The target is a bacterial hydrogenase maturation protease.

Target sequence: MQPTTTIIGMGNPILSDDAVGVLLAQDVEKALCGRPDVRVVTECSVGGLNLLEYLEGFEQAVVLDAIRTRGGVPGRCYRFTAVDLKPTAHLCNVHDANFATALALGRLLGYPLPADRDIHVFAVEIVDDTTFGTSLTPQVARHYAACRRRVLRGLRTLLGAAPVPIASGHGAG

Starting binder: MGEEFTKIIKELEDKIIKLMEEADSPPSDDEFKQIVELFMELIEVFEEGKDSMNEEEKEAMKEILMRLFKKFEEFIEEISQ

Computed backbone of the complex, before any changes:
Amino acid sequence: MQPTTTIIGMGNPILSDDAVGVLLAQDVEKALCGRPDVRVVTECSVGGLNLLEYLEGFEQAVVLDAIRTRGGVPGRCYRFTAVDLKPTAHLCNVHDANFATALALGRLLGYPLPADRDIHVFAVEIVDDTTFGTSLTPQVARHYAACRRRVLRGLRTLLGAAPVPIASGHGAG
Amino acid sequence: MGEEFTKIIKELEDKIIKLMEEADSPPSDDEFKQIVELFMELIEVFEEGKDSMNEEEKEAMKEILMRLFKKFEEFIEEISQ
């Protein structure tokens, strides 16, 4: 059976809070162990067009990432889809603009990408992504368990029950 | 008709490259916004014009878009350091 959903942990695990997506993906991988319908990538440090290669051929994608917003509360977990990544003057950061632009280009070029509504993002508000270290800042760390619960709850809704393979010849590629 | 879209696309490409080369380090929010808006305009112009292009024209324009996006990714990496 080929997985239909990909889950990608974005970030650099040695840059303090930039590890949060990687850590969430590791917890997701453990929680979803044995599901044939899901592929988990626990560490992805590429973006833009290179990130699209990770999305190709999947029906659904979930991106677990760090974010910094003006006035954002450290540890807050946002949930949105690529529909909300408008390539307009309202983009707040470089990485969202790069991802939105890459998606537009990929669709134009005929890349087999999931629909915008099927590209889900869970983003955790962070404090520090420049200091070398494998630990989250205290501000992010104290909210991590809540972030993990929100992500896992969202994934259970998106994925539903694990496939039961008794008469599942449809899954043969 | 395909010639008209091809000319517009090349003009937008030149503008985007020039803006990226002339941008402050780091660019202001307005500079960055302008570069992204022009890139999205270029993609929209190609989308509008693709049915007026033959396959050779489409392939040439796709190569331009891919090359330009790689330059944009390099620009993004430089300002994210």

All the structures and binding effects here come from computation, not measurement.

The first step alters the binder by I43F, and its predicted grip on the target tightens. In helix 2 of the binder, I43 lies against the target's A104, L105 and L108. The larger phenylalanine keeps that hydrophobic patch and also reaches the target's T101, while the binder's V36 comes into contact with the target's P87. Fuller coverage of this surface probably accounts for the gain. The variant becomes the template, meaning the best design so far, on which the next mutation is made.

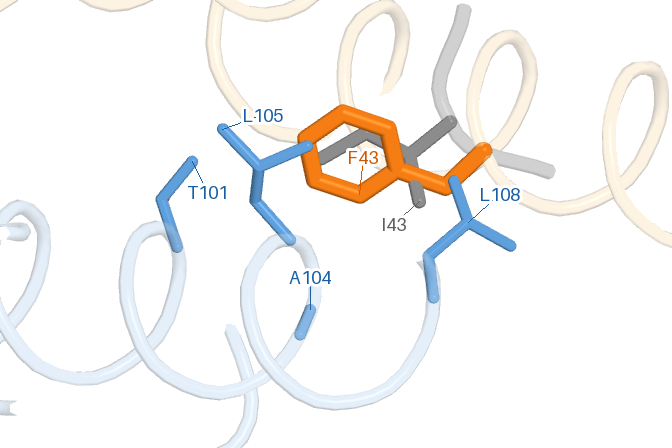
I43F beside target residues T101, A104, L105 and L108, with the old side chain in gray, the new one in orange and the target's residues in blue. The close-ups each come from a single predicted structure, whose polar contacts are dashed; only those that persist from model to model count as bonds in the text.

After E21A, the modelled interface is about as stable as before. Position 21 is in the binder's helix 1, and neither the glutamate nor the alanine has a lasting contact with the target. Both suit a helix, and the charge seems dispensable here. The template keeps E21.

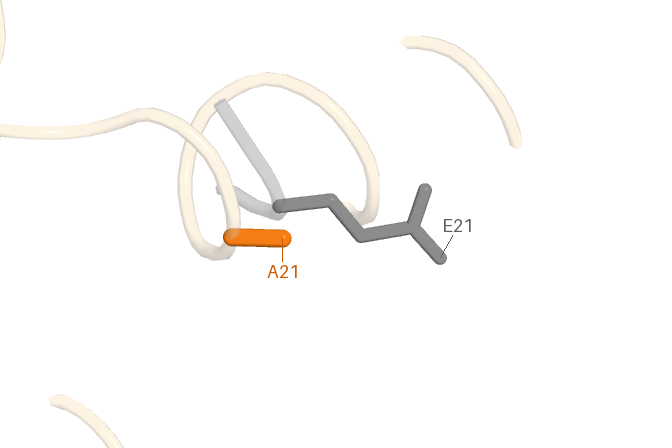
E21A in close-up, with no target residue near enough to be drawn.

Next comes E73V, which is predicted to associate far less readily than the template. The binder's E73, in helix 3, only grazes the target's G47, G48, L49 and N98 in this template, although in the starting design it hydrogen-bonds to the backbone of L49. The valine variant cannot be placed reliably on the target, so there are no new contacts to compare. Valine cannot hydrogen-bond through its side chain and is less comfortable in a helix, and either could matter. E73 stays.

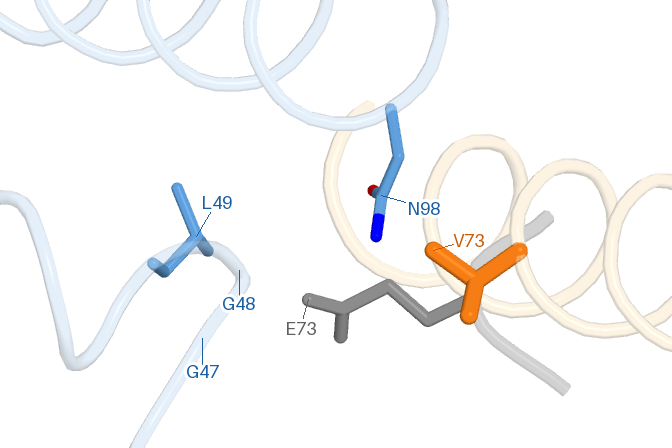
E73V with target residues G47, G48, L49 and N98.

The following step combines K33L, M40H and F69M, and the variant is predicted to bind far more strongly than the template. In helix 2, L33 touches the target's T88 just as the lysine does. H40 only brushes the target's P87, T101 and A104, where the methionine sits snugly. In helix 3, M69 keeps the phenylalanine's contacts with the target's L49, T101, A102 and L105 but gives up G48, which the binder's E73 now rests against.

These contacts do not readily explain so large a gain, and this step alone cannot apportion it among the mutations. All three go into the new template.

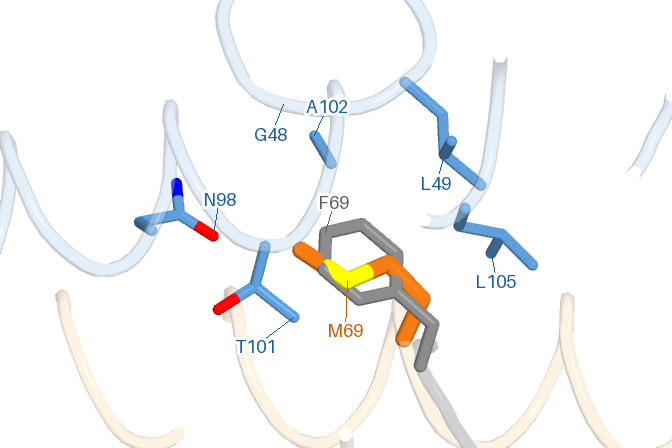
F69M with target residues G48, L49, N98, T101, A102 and L105.

With F43M in place, computed binding rises. The methionine still covers the target's A104, L105 and L108 but lets go of T101. Meanwhile the binder's H40, one helical turn away, settles against T101 and forms a hydrogen bond with it. A plausible reading is that position 43 benefits from more reach than isoleucine offers, and that a flexible chain supplies it while leaving room for the histidine. M43 is carried forward.

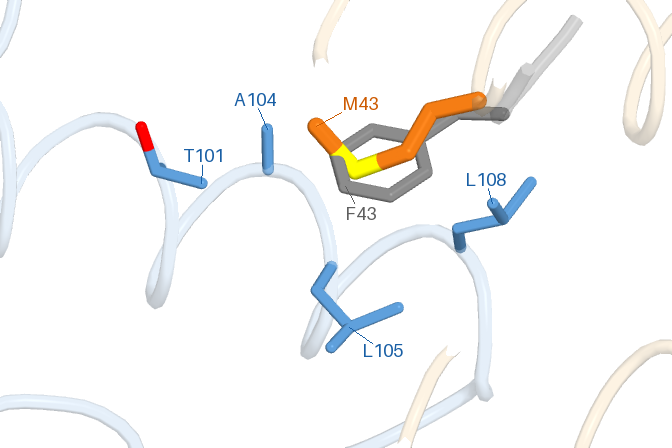
F43M with target residues T101, A104, L105 and L108.

Once V36F, M66L and I76M are introduced together, the predicted interaction weakens. In helix 2, V36 just skims the target's A97 and T101, whereas F36 makes solid contact with P87 and A97. In helix 3, the shorter L66 holds on to the target's L109 but no longer reaches L49. M76 touches the target's V94 and N98, as the isoleucine does, and the binder's F72 loses N98. The lost reach at position 66 may contribute, but the three effects are entangled, and the template is unchanged.

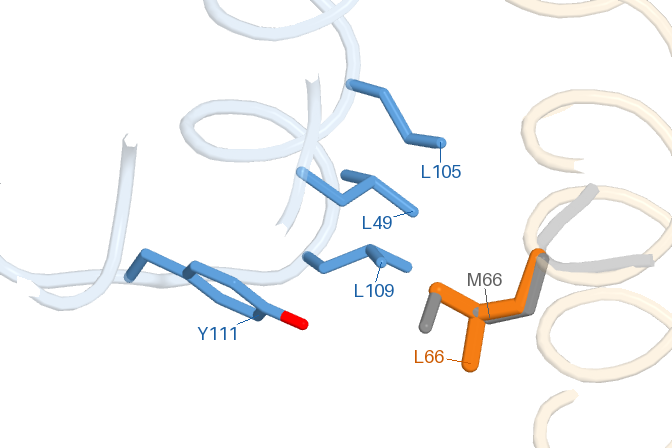
M66L with target residues L49, L105, L109 and Y111.

When the binder is altered by V36F alone, its predicted grip stays about as it was. The ring again lies against the target's P87 and A97, and the binder's F72 again parts from the target's N98. The gain and loss may cancel, or both may be minor. Either way, filling more space at this position brings no clear benefit, and V36F by itself does not reproduce the previous decline. The template keeps V36.

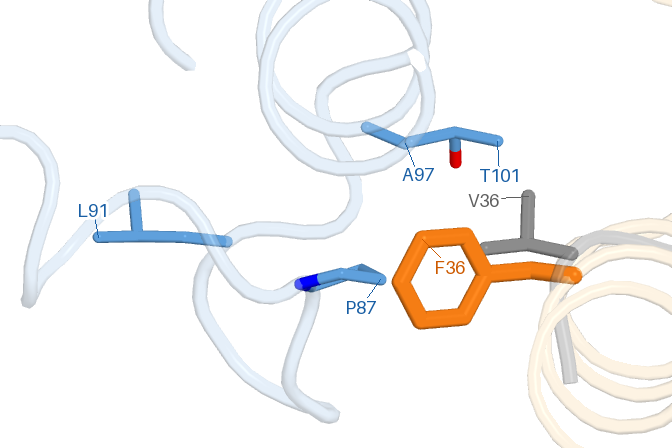
V36F with target residues P87, L91, A97 and T101.

After M20E, the modelled interface is much less stable. Neither residue at this helix 1 position keeps up any contact with the target, yet the effects spread across the interface. The binder's E47, M66 and F72 lose the target's L108, L49 and N98 respectively, while its E73 gains contact with L49. M20 probably helps hold the binder's helices together, so that a charge there disturbs how helices 2 and 3 are presented. Unlike its neighbor E21, it appears to matter without touching the target, and it is retained.

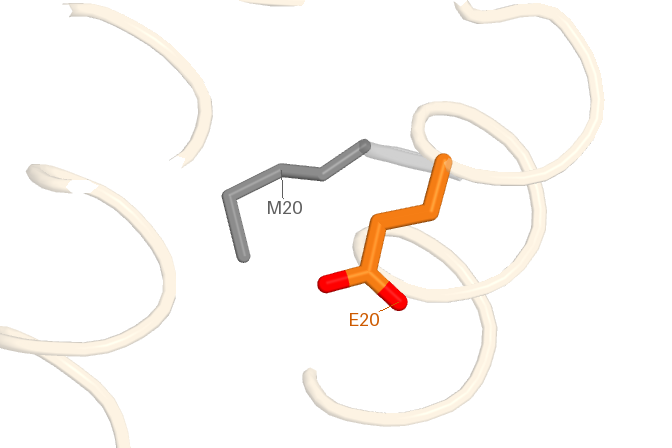
M20E with the old binder laid onto the new pose, and no target residue close enough to be drawn.

The F32Y variant is expected to associate far less readily than the template. In helix 2, the binder's F32 sits against the target's V94 and A97, and the tyrosine keeps only V94. The sole chemical difference is a hydroxyl group, which may be hard to accommodate against these nonpolar side chains without a hydrogen-bonding partner. F32 stays.

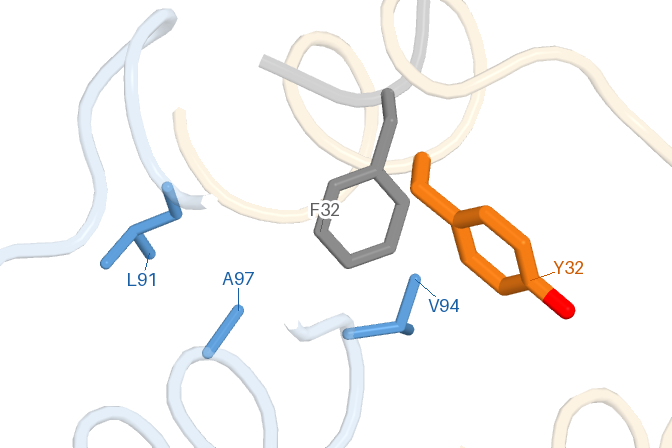
F32Y with target residues L91, V94 and A97.

Combining F32Y with V36L and M66K gives a variant predicted to bind far more weakly than the template. This time Y32 keeps the target's V94 and A97 and adds L91. L36 trades the valine's faint contacts with A97 and T101 for the target's P87. K66 still spans the target's L49 and L109, though it brings a charge to those leucines. The binder's F72 and I79 also lose N98 and V94 respectively.

Since F32Y is so costly alone, the other two mutations cannot be judged here. Tyrosine fares badly even with A97 in reach, which points to the hydroxyl more than to that particular contact. None of the three is kept.

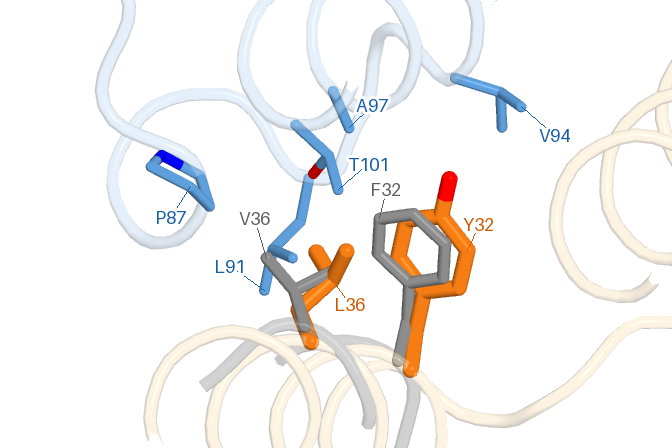
F32Y and V36L with target residues P87, L91, V94, A97 and T101.

With only I76M in place, computed binding falls sharply. The binder's I76 touches both V94 and N98 on the target. The methionine keeps V94 alone, and the binder's F72 comes away from N98 as well. The compact, branched isoleucine may simply fit this spot better. In the earlier triple mutant, M76 still reaches N98 and the decline is smaller, so the cost seems to depend on its surroundings. I76 remains in the template.

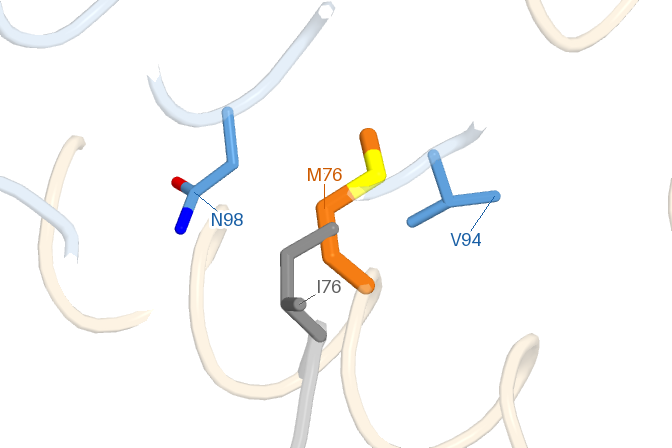
I76M with target residues V94 and N98.

Once E47D, L65Y and F72L are introduced, the predicted interaction weakens drastically. In the template, the binder's E47 in helix 2 lies against the target's L108, while in helix 3 L65 meets L105 and F72 meets N98 and T101. No dependable bound arrangement emerges for the variant. Aspartate shortens one side chain, tyrosine adds bulk and polarity beside a target leucine, and leucine replaces a broad ring. Any of these could contribute, and all three are dropped.

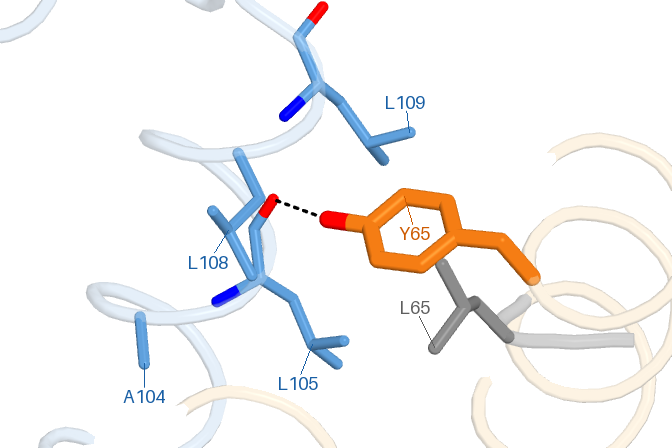
L65Y with target residues A104, L105, L108 and L109.

Altering the binder by H40Y leaves its predicted grip roughly unchanged. H40 touches the target's P87 and T101 and hydrogen-bonds to T101. The tyrosine instead lies against T101 and A104 and hydrogen-bonds to the backbone of the target's A100. Both offer a ring with a polar group that finds a partner, which may be why they are interchangeable. The template keeps H40.

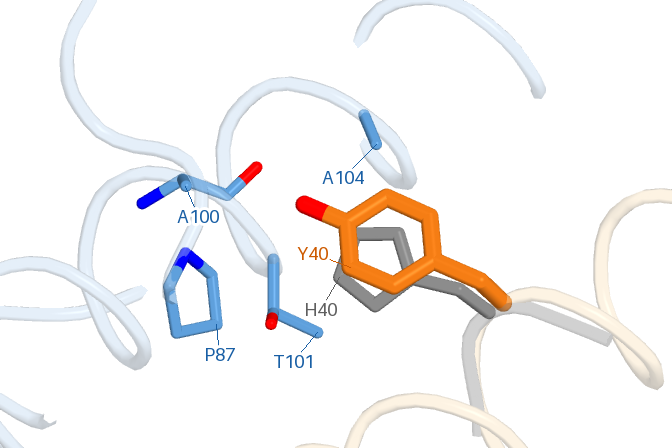
H40Y with target residues P87, A100, T101 and A104.

After E47A, the modelled interface is about as stable as the template's. The binder's glutamate rests against the target's L108, which the alanine hardly reaches. A leucine offers no partner for a charge, and this contact seems to be worth little. E47 stays, with no sign that it is needed.

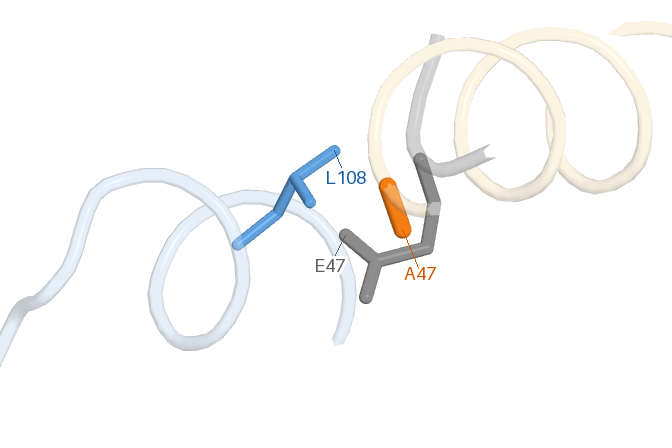
E47A with target residue L108.

The F39L variant is predicted to associate less readily than the template. Both side chains, in the binder's helix 2, touch the target's T101, so the contacts alone do not explain the decline. The larger ring may fill the space better or support the neighboring binder side chains. F39 is retained.

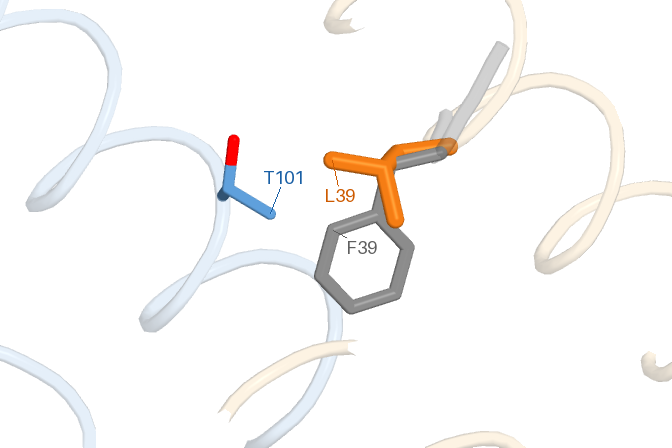
F39L with target residue T101.

The M69F variant is expected to bind less strongly than the template. This reverses one mutation from the K33L, M40H and F69M step. The phenylalanine keeps the target's L49, T101, A102 and L105 and regains G48, so it touches more of the target yet does worse. A flexible methionine probably fits this site better than a rigid ring. That suggests F69M supplies part of the earlier gain, though the background now also contains M43. M69 stays.

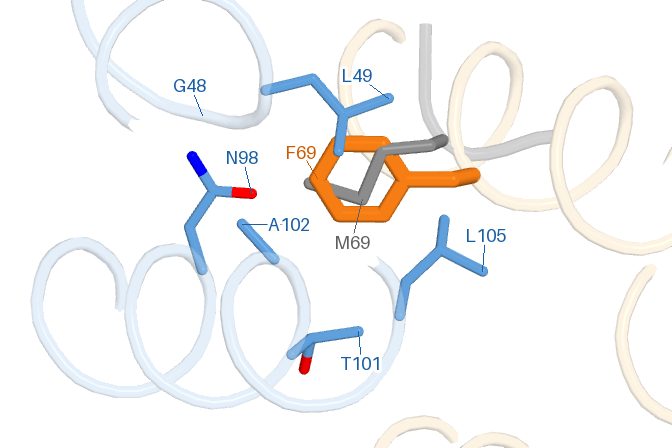
M69F with target residues G48, L49, N98, T101, A102 and L105.

The best design overall is the template from the F43M step, carrying K33L, M40H, I43M and F69M relative to the start. It is predicted to bind far better than the starting binder, and its modelled interface is a confident one.

Final binder: MGEEFTKIIKELEDKIIKLMEEADSPPSDDEFLQIVELFHELMEVFEEGKDSMNEEEKEAMKEILMRLMKKFEEFIEEISQ

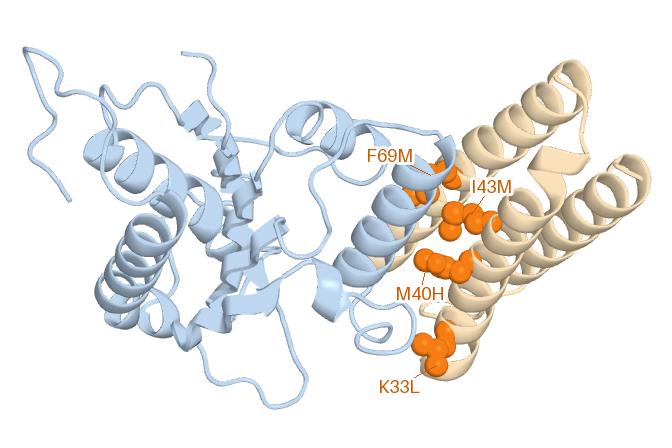
The whole final complex, with the target in pale blue, the binder in pale orange and the side chains that differ from the start as orange spheres.

For this target, the predictions favor a mostly hydrophobic face on binder helices 2 and 3, covering the target's L49 and its helical surface from V94 to L109. Methionine is preferred at binder position 43, against A104, L105 and L108, and at position 69, against L49, T101, A102 and L105. Phenylalanine suits positions 32 and 39, and isoleucine suits 76. The binder's F46, K62, L65, M66, F72 and I79 complete this face, though none is tested alone.

The favored polar groups have partners in the models. Histidine or tyrosine at binder position 40 hydrogen-bonds to the target's T101 or the backbone of A100 respectively, E73 bonds to the backbone of L49, and the untested D29 forms a salt bridge with the target's R70.

Binder positions 21 and 47 tolerate alanine, and 36 tolerates phenylalanine. The predictions argue most strongly against a hydroxyl on the ring at 32, valine at 73, methionine at 76 and a charge in place of M20, and also against shrinking F39 or restoring the ring at 69. Throughout, they favor a side chain that fits its site over one that merely touches more of the target.